Side-chain swaps in a minibinder against chorismate mutase

The target was chorismate mutase from Comamonadaceae: MSQAINNVQHCTTMDDVRRHIDALDDVLVPLLVTRGGYMTQAARIKQDASQVRDEERIQAIVDRVRARTLIEGGEPDVMEAIYRSMMEAYIAHEHREFARLRQTAAHEG

The starting minibinder was: SPEAARNLAILKKYSAQLMDAFDEYLRIKKAGGGKASEADKKRIIGKLREAARKFNKELPKDDKDLRRRLNAVADYLIKVVGQ

Predicted structure:
Amino acid sequence: MSQAINNVQHCTTMDDVRRHIDALDDVLVPLLVTRGGYMTQAARIKQDASQVRDEERIQAIVDRVRARTLIEGGEPDVMEAIYRSMMEAYIAHEHREFARLRQTAAHEG
Amino acid sequence: SPEAARNLAILKKYSAQLMDAFDEYLRIKKAGGGKASEADKKRIIGKLREAARKFNKELPKDDKDLRRRLNAVADYLIKVVGQ
Repeated sequence: MSQAINNVQHCTTMDDVRRHIDALDDVLVPLLVTRGGYMTQAARIKQDASQVRDEERIQAIVDRVRARTLIEGGEPDVMEAIYRSMMEAYIAHEHREFARLRQTAAHEG
Repeated sequence: SPEAARNLAILKKYSAQLMDAFDEYLRIKKAGGGKASEADKKRIIGKLREAARKFNKELPKDDKDLRRRLNAVADYLIKVVGQ
């Protein structure tokens, strides 16, 4: 019972495992694209590029994600590593969006 | 199964209470420039402990996995708030 809370179905072949993983990625990718869209909004709202990296916010996200992973019965160290790598990619993306939006606004202004 | 549905409901109920208390702590920290007062920390830890007291009472005595998972979350959050 408690082992089934996370909805992982038992697989007997690697083809079944890969099929389930591919289906999960179809759900995850749109969510991550949406999350990236909020980086563009954060870049628009922030006053200067020094505001893009927020270490207190990064740690708050990590703490929250670790707790959520424990609730789901997962491995918090694994999830933290995933989220830290993801956040580095999003921070780099936000910097590019910040520069792009300021160049566009300066030329229009 | 009926047992799976009951355990999922308990997990959802108490994980929500734990995360709500922790989200309140995070709001307090943000408003305080990255810090929370000792009084606020004690109040949040009190909420976390109360939720833990309730789920330990409500969980079936034989469900060691769900009890372990919810206690691990509560213990982790208490540790983070108390730092």

Nothing was measured in a lab; every structure and every effect was a computational prediction.

For the first candidate, G34->Y with R69->N, predicted affinity fell relative to the starting design, which stayed the baseline. In binder helix 3, R69 had rested against target I5 and G73 and hydrogen-bonded to the backbone of I71 and E72. The shorter asparagine only grazed target L70, apparently lacking the reach. Y34, in a binder loop, settled against target E56, which glycine had hardly touched.

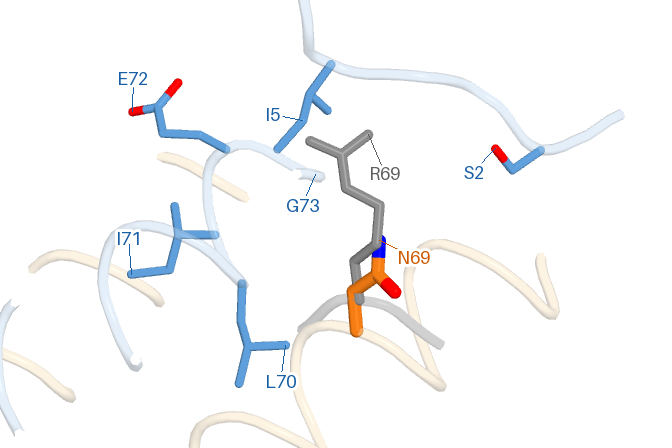
R69->N, with the old side chain in gray, the new one in orange and target residues including I5, L70, I71, E72 and G73 in blue. Here and below, any dashes link polar atoms that lie close in one sampled model; some don't hold up in repeat predictions, and the text doesn't count them.

Computationally, the binder carrying L26->Q and R69->Q bound comparably to the baseline, which was retained. In helix 1, Q26 gave up leucine's contact with target R64 but stayed against A60 and hydrogen-bonded to its backbone. Q69 bonded to the backbone of target I5, L70 and I71, suggesting that a long, neutral donor could stand in for arginine.

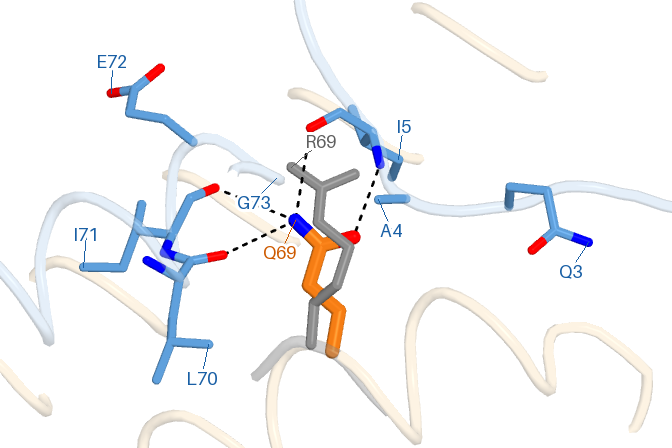
R69->Q beside target I5, L70, I71 and E72.

S15->V with A72->I was predicted to be strongly unfavorable. S15 in helix 1 had lain against target I71, while A72 in helix 3 had just brushed target L70. The variant could not be placed reliably on the target, so there were no new contacts to explain the loss.

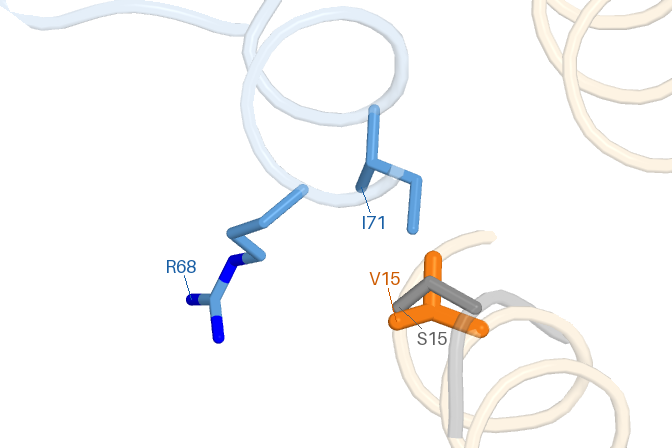
S15->V beside target R68 and I71.

Predicted affinity after L26->E and R69->H was sharply reduced, and no dependable complex emerged. Glutamate put a charge where leucine had covered target A60 and R64, and histidine may have been too short to make arginine's backbone bonds. Either swap could have been responsible.

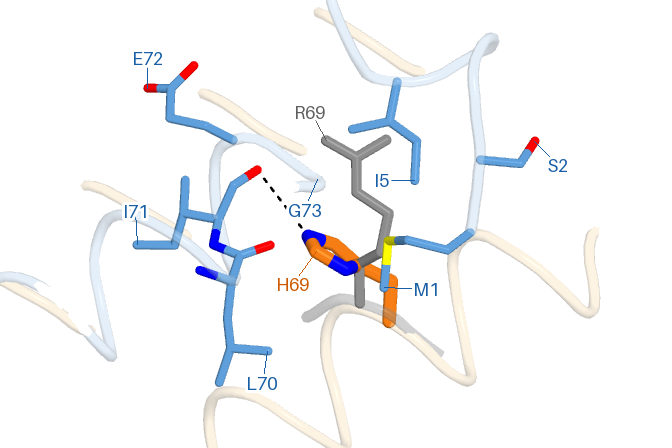
R69->H near target I5, I71, E72 and G73.

Set against the baseline, the candidate with R69->K and V73->D was inferior in modelled binding. K69 still touched target I5 but bonded to the backbone of L70 instead of I71 and E72. Also in helix 3, D73 kept valine's contact with target L70 and lost I71; a carboxylate probably suited those nonpolar neighbours poorly. The binder shifted, its K29 forming a salt bridge with target D63 and its Y76 leaving target R66 and A67.

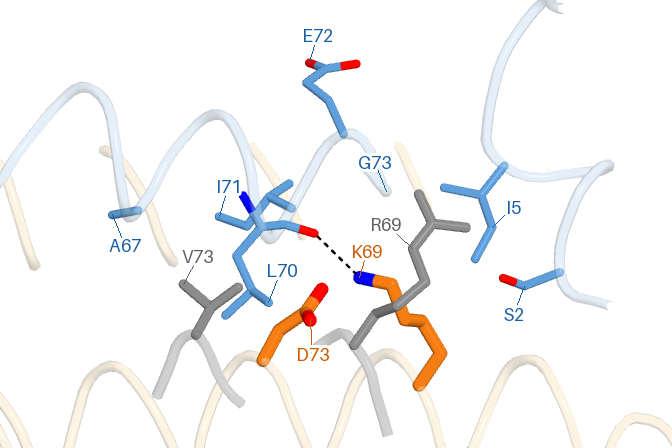
R69->K and V73->D with target I5, A67, L70, I71 and E72.

For the R69->P and L77->W variant, expected affinity fell steeply, with no trustworthy placement on the target. Proline cannot donate hydrogen bonds and may have distorted helix 3. Tryptophan may also have been too bulky where binder L77 had met target A67.

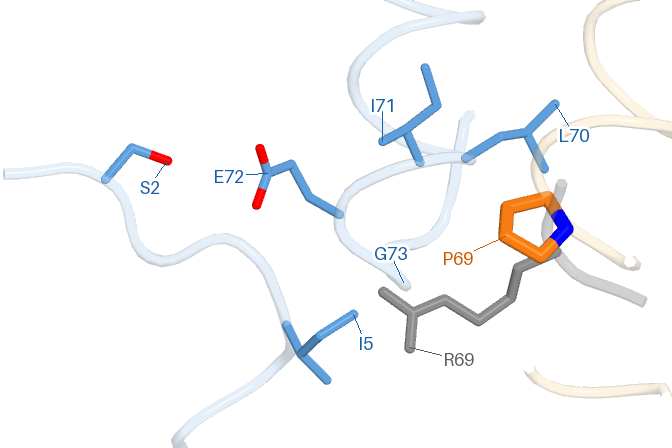
R69->P near target I5, I71, E72 and G73.

Computationally, the binder carrying E3->R and V80->F bound less well than the baseline. In helix 1, R3 lost glutamate's faint contact with target M1. In helix 3, F80 pressed against target D63, which valine had only skimmed, but binder Y76 came off target R66 and A67, and binder L77 also left A67. Despite some gains elsewhere, the ring may have displaced more useful packing.

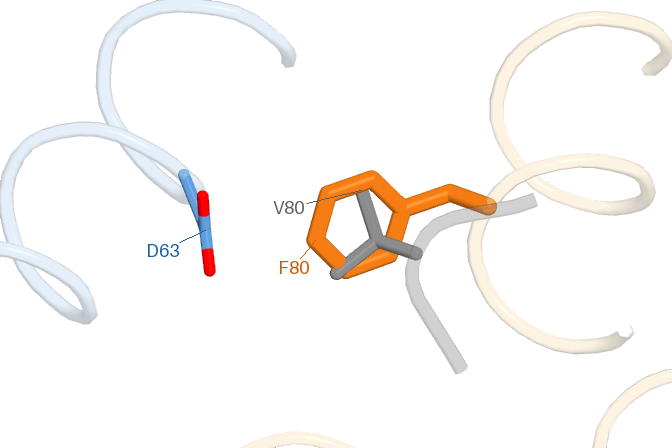
V80->F beside target D63.

F22->V with R69->Y was predicted to be highly unfavorable, and the bound arrangement was uncertain. Valine offered less surface than the helix 1 ring that had lain across target D63 and R64, and a rigid tyrosine was unlikely to reproduce arginine's backbone bonds.

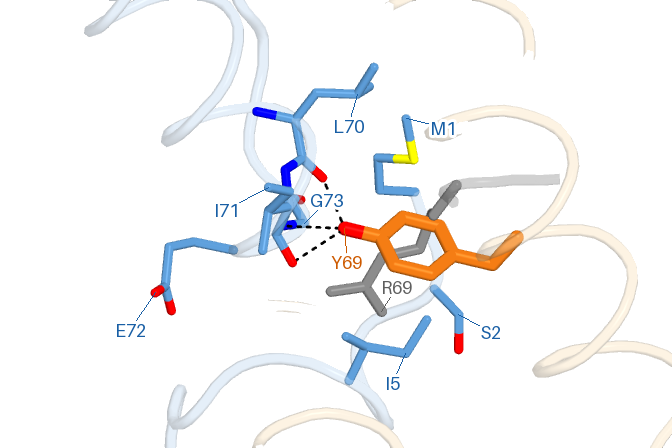
R69->Y near target I5, I71, E72 and G73.

Predicted affinity after L66->Y and Y76->F was improved, and this candidate became the baseline. Both positions sat in helix 3. F76 traded tyrosine's hydrogen bond to target D63 for packing against it, while still covering R66, A67 and L70, so the hydroxyl appeared dispensable. Binder position 66 had no lasting target contact before or after. Binder R69 and V73 gained packing against target E72 and A67 respectively, while binder L11 and R69 left target I5. Neither swap could be credited alone.

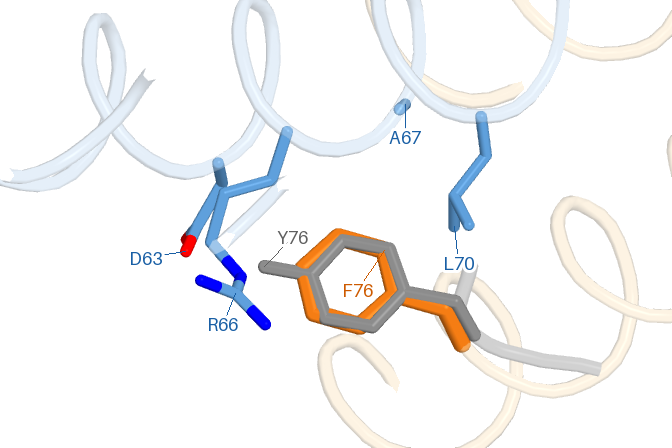
Y76->F among target D63, R66, A67 and L70.

Against this new baseline, M19->E with Y66->L gave inferior predicted binding. M19 in helix 1 had spanned target R64, A67 and I71, whereas glutamate kept only I71, perhaps because its charge suited that largely nonpolar surface poorly. The restored binder L66 merely brushed target I5, and binder V73 lost target A67.

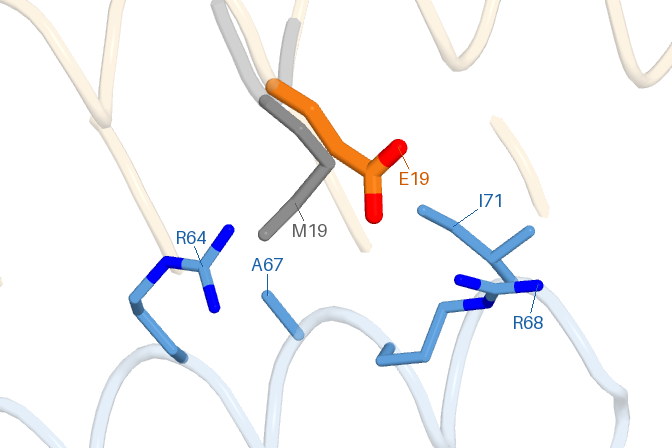
M19->E beside target R64, A67, R68 and I71.

For the R69->T and V73->E variant, computed affinity dropped far below the baseline, and no reliable complex was obtained. Threonine was probably too short to reach the backbone of target I71 and E72. Glutamate again put an acid at position 73, where valine had nestled among target A67, L70 and I71.

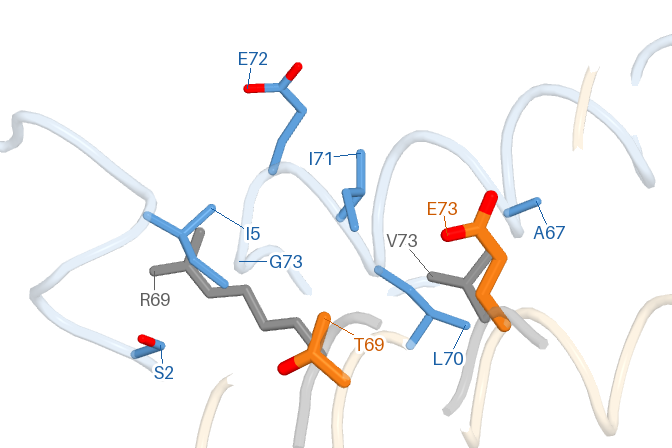
R69->T and V73->E with target A67, L70, I71 and E72.

Computationally, the binder carrying F22->E and D63->M bound much less well than the baseline. E22 stayed on target R64 and bonded to its backbone, but lost the ring's contact with target D63, whose like charge may have repelled it. The binder's own position 63, in a loop, made no lasting contact in either form. Binder L26 and V73 also slipped off target R64 and A67 respectively.

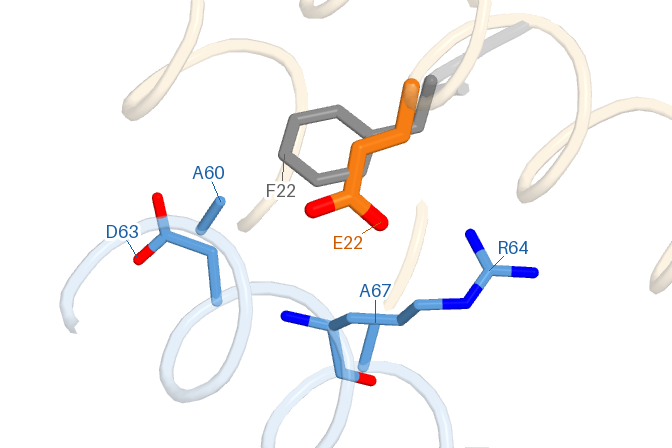
F22->E beside target A60, D63, R64 and A67.

K30->R with V73->A was predicted to be favorable, and both swaps entered the baseline. R30 in helix 1 reached just far enough to graze target D54 and E56, where lysine had made no consistent contact. A73 kept only target I71 from valine's partners. Binder R69 gained packing against target I71 and binder A72 against target L70, although binder M19 left target A67 and I71. The smaller residue may have let helix 3 seat better, but its effect was not isolated.

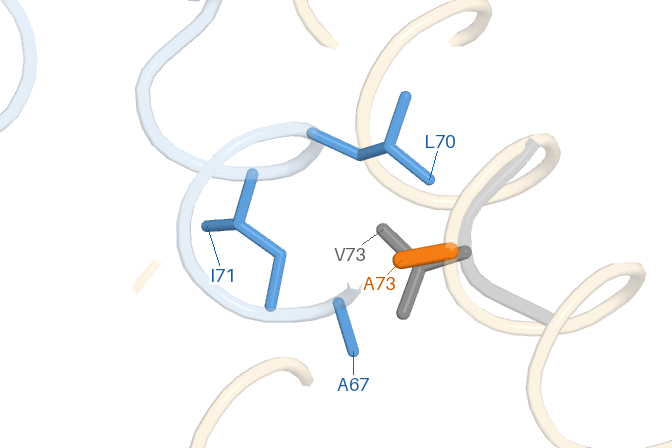
V73->A beside target A67, L70 and I71.

Compared with the updated baseline, the S15->V and F22->Y candidate was inferior in modelled binding. V15 touched target I71 as serine had. Y22 held target R64 but lost D63, suggesting that the added hydroxyl fitted poorly. Packing was also lost between binder L26 and target R64, and between binder R69 and target E72.

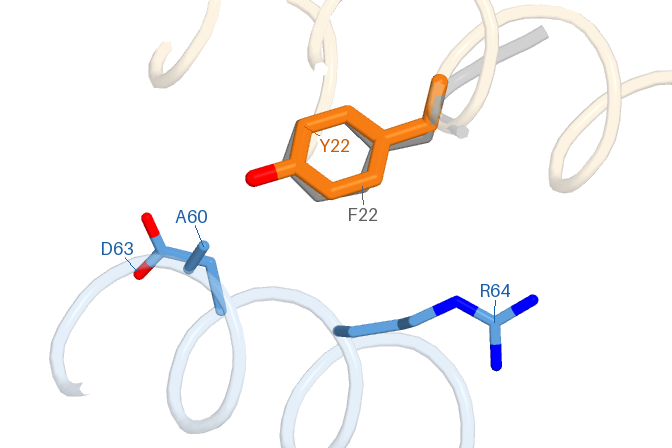
F22->Y beside target A60, D63 and R64.

For the R30->K and K61->L variant, predicted affinity stayed level, and the baseline was kept. Lysine gave up the faint contacts with target D54 and E56, and binder loop position 61 engaged the target in neither form. This hinted that the earlier gain owed more to A73 than to R30.

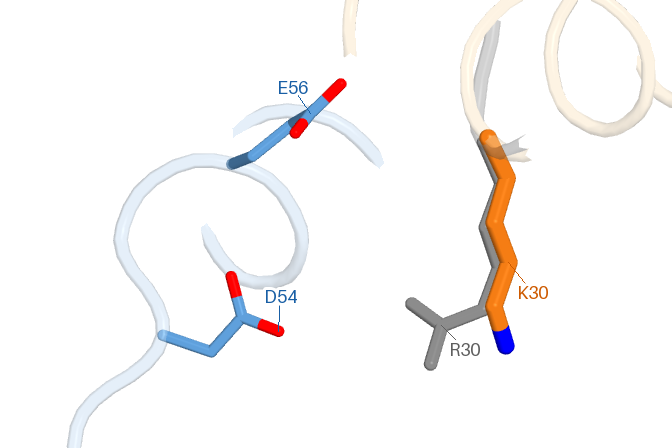
R30->K near target D54 and E56.

Computationally, the binder carrying K29->E and R69->F bound far less well than the baseline. In helix 1, E29 lost lysine's slight contact with target E56, possibly through charge repulsion. F69 lay against target I5, I71 and G73 but could not make arginine's backbone bonds, and packing alone seemed a poor substitute. Binder L26 and A72 also left target R64 and L70 respectively.

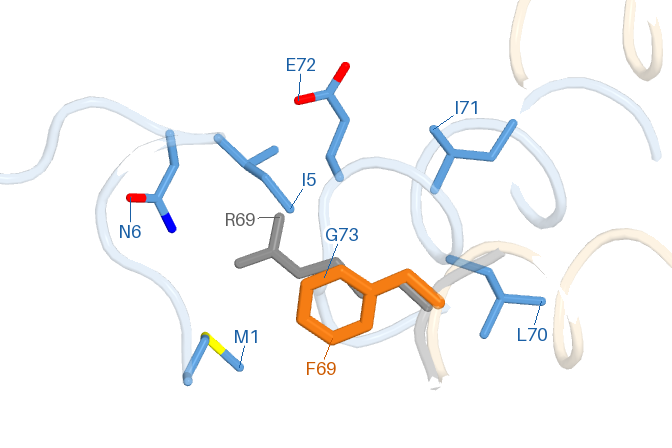
R69->F near target I5, I71, E72 and G73.

R69->W with F76->Y was predicted to be unfavorable. W69 covered target N6, I71, E72 and G73 without bonding to the backbone. Y76 kept all of the ring's packing partners and regained its hydrogen bond to target D63. The missing bonds at position 69 were a plausible cause, though the returning hydroxyl may have contributed.

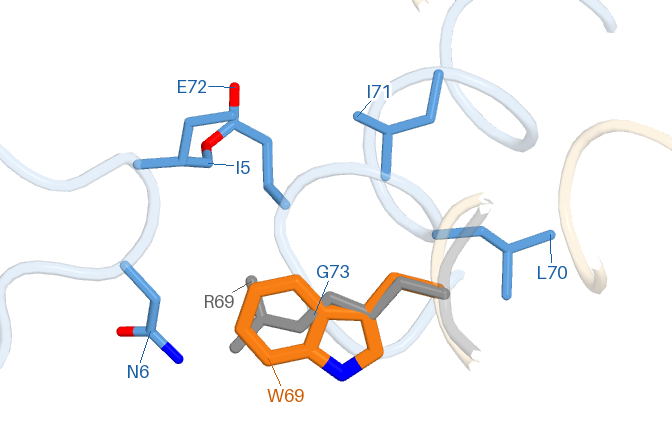
R69->W near target N6, I71, E72 and G73.

Expected affinity after L8->V and A73->L was greatly reduced. In helix 1, V8 touched target A4 instead of I5. L73 added target A67 to its contact with I71, but binder R69, A72 and L77 lost packing against target E72, L70 and A67 respectively. The larger side chain may have wedged helix 3 away.

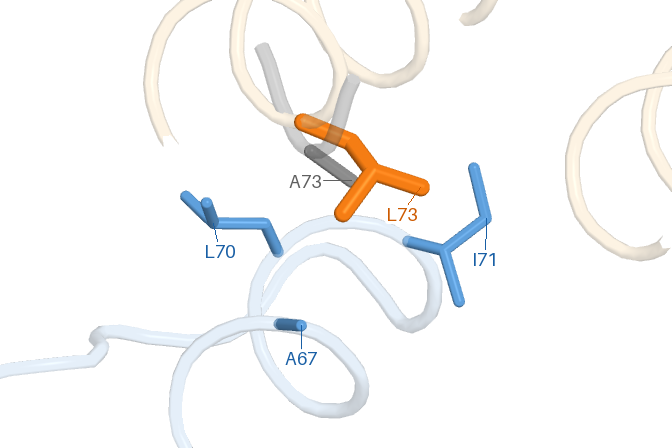
A73->L beside target A67, L70 and I71.

Set against the baseline, the candidate with L11->F and L70->F was indistinguishable in predicted binding and was not adopted. F11 in helix 1 kept target I71 but lost I5, and binder position 70 in helix 3 had no stable contact either way. Binder M19 regained target A67 and I71, and binder R30 formed a salt bridge with target E56. These gains may have offset the loss of binder R69's bond to target E72 and of binder A72's contact with target L70.

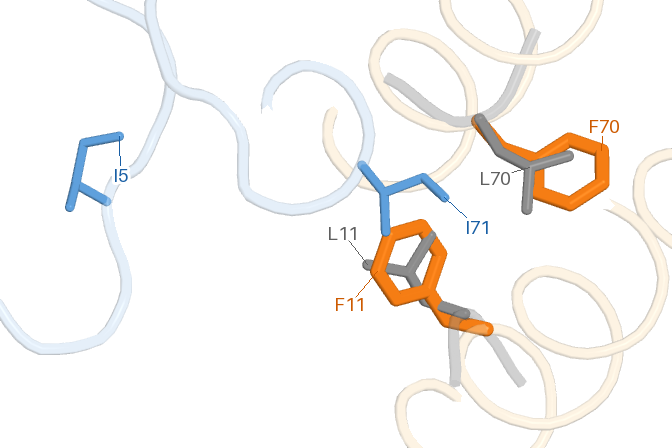
L11->F and L70->F with target I5 and I71.

The best design carried K30->R, L66->Y, V73->A and Y76->F, and was predicted to bind far better than the start, with a confidently modelled interface. Its sequence was: SPEAARNLAILKKYSAQLMDAFDEYLRIKRAGGGKASEADKKRIIGKLREAARKFNKELPKDDKDYRRRLNAAADFLIKVVGQ

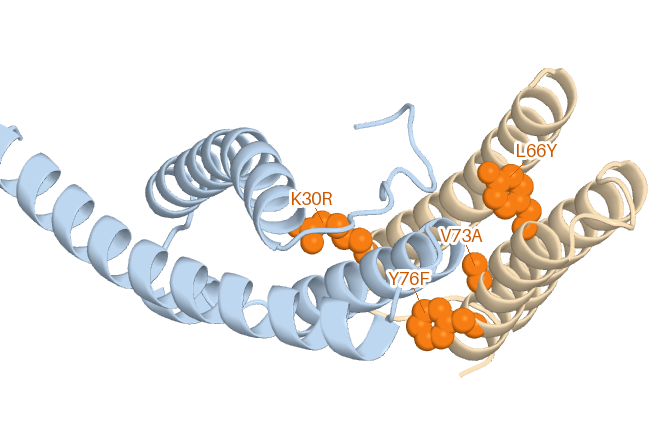
The whole final complex, with the target in pale blue, the binder in pale orange and the side chains that differ from the start as orange spheres.

The predictions favored a binder that laid helices 1 and 3 along the target helix from A60 to E72, though swaps always came in pairs, so each position's preference was an inference. Binder position 69 did best with a long donor that reached the backbone of target I71: arginine, or apparently glutamine. Candidates with shorter residues, aromatics, proline or lysine there all lost ground. At binder position 73, facing target I71, the predictions favored a small alanine and disfavored leucine and acids. At position 76 they leaned toward phenylalanine, spread over target D63, R66, A67 and L70.

On helix 1, they favored keeping F22 against target D63 and R64 over valine, glutamate or tyrosine, and nonpolar M19 over glutamate. Binder D23, never swapped, formed a salt bridge with target R64, and binder L26 covered target A60 and R64, with glutamine seemingly tolerated there. Binder L8, L11 and S15 lined the patch formed by target I5 and I71, and phenylalanine appeared acceptable at position 11. Overall, the predictions argued against adding acids to this face of the binder and against extra bulk at positions 72, 73, 77 and 80, where helix 3 lay close to the target.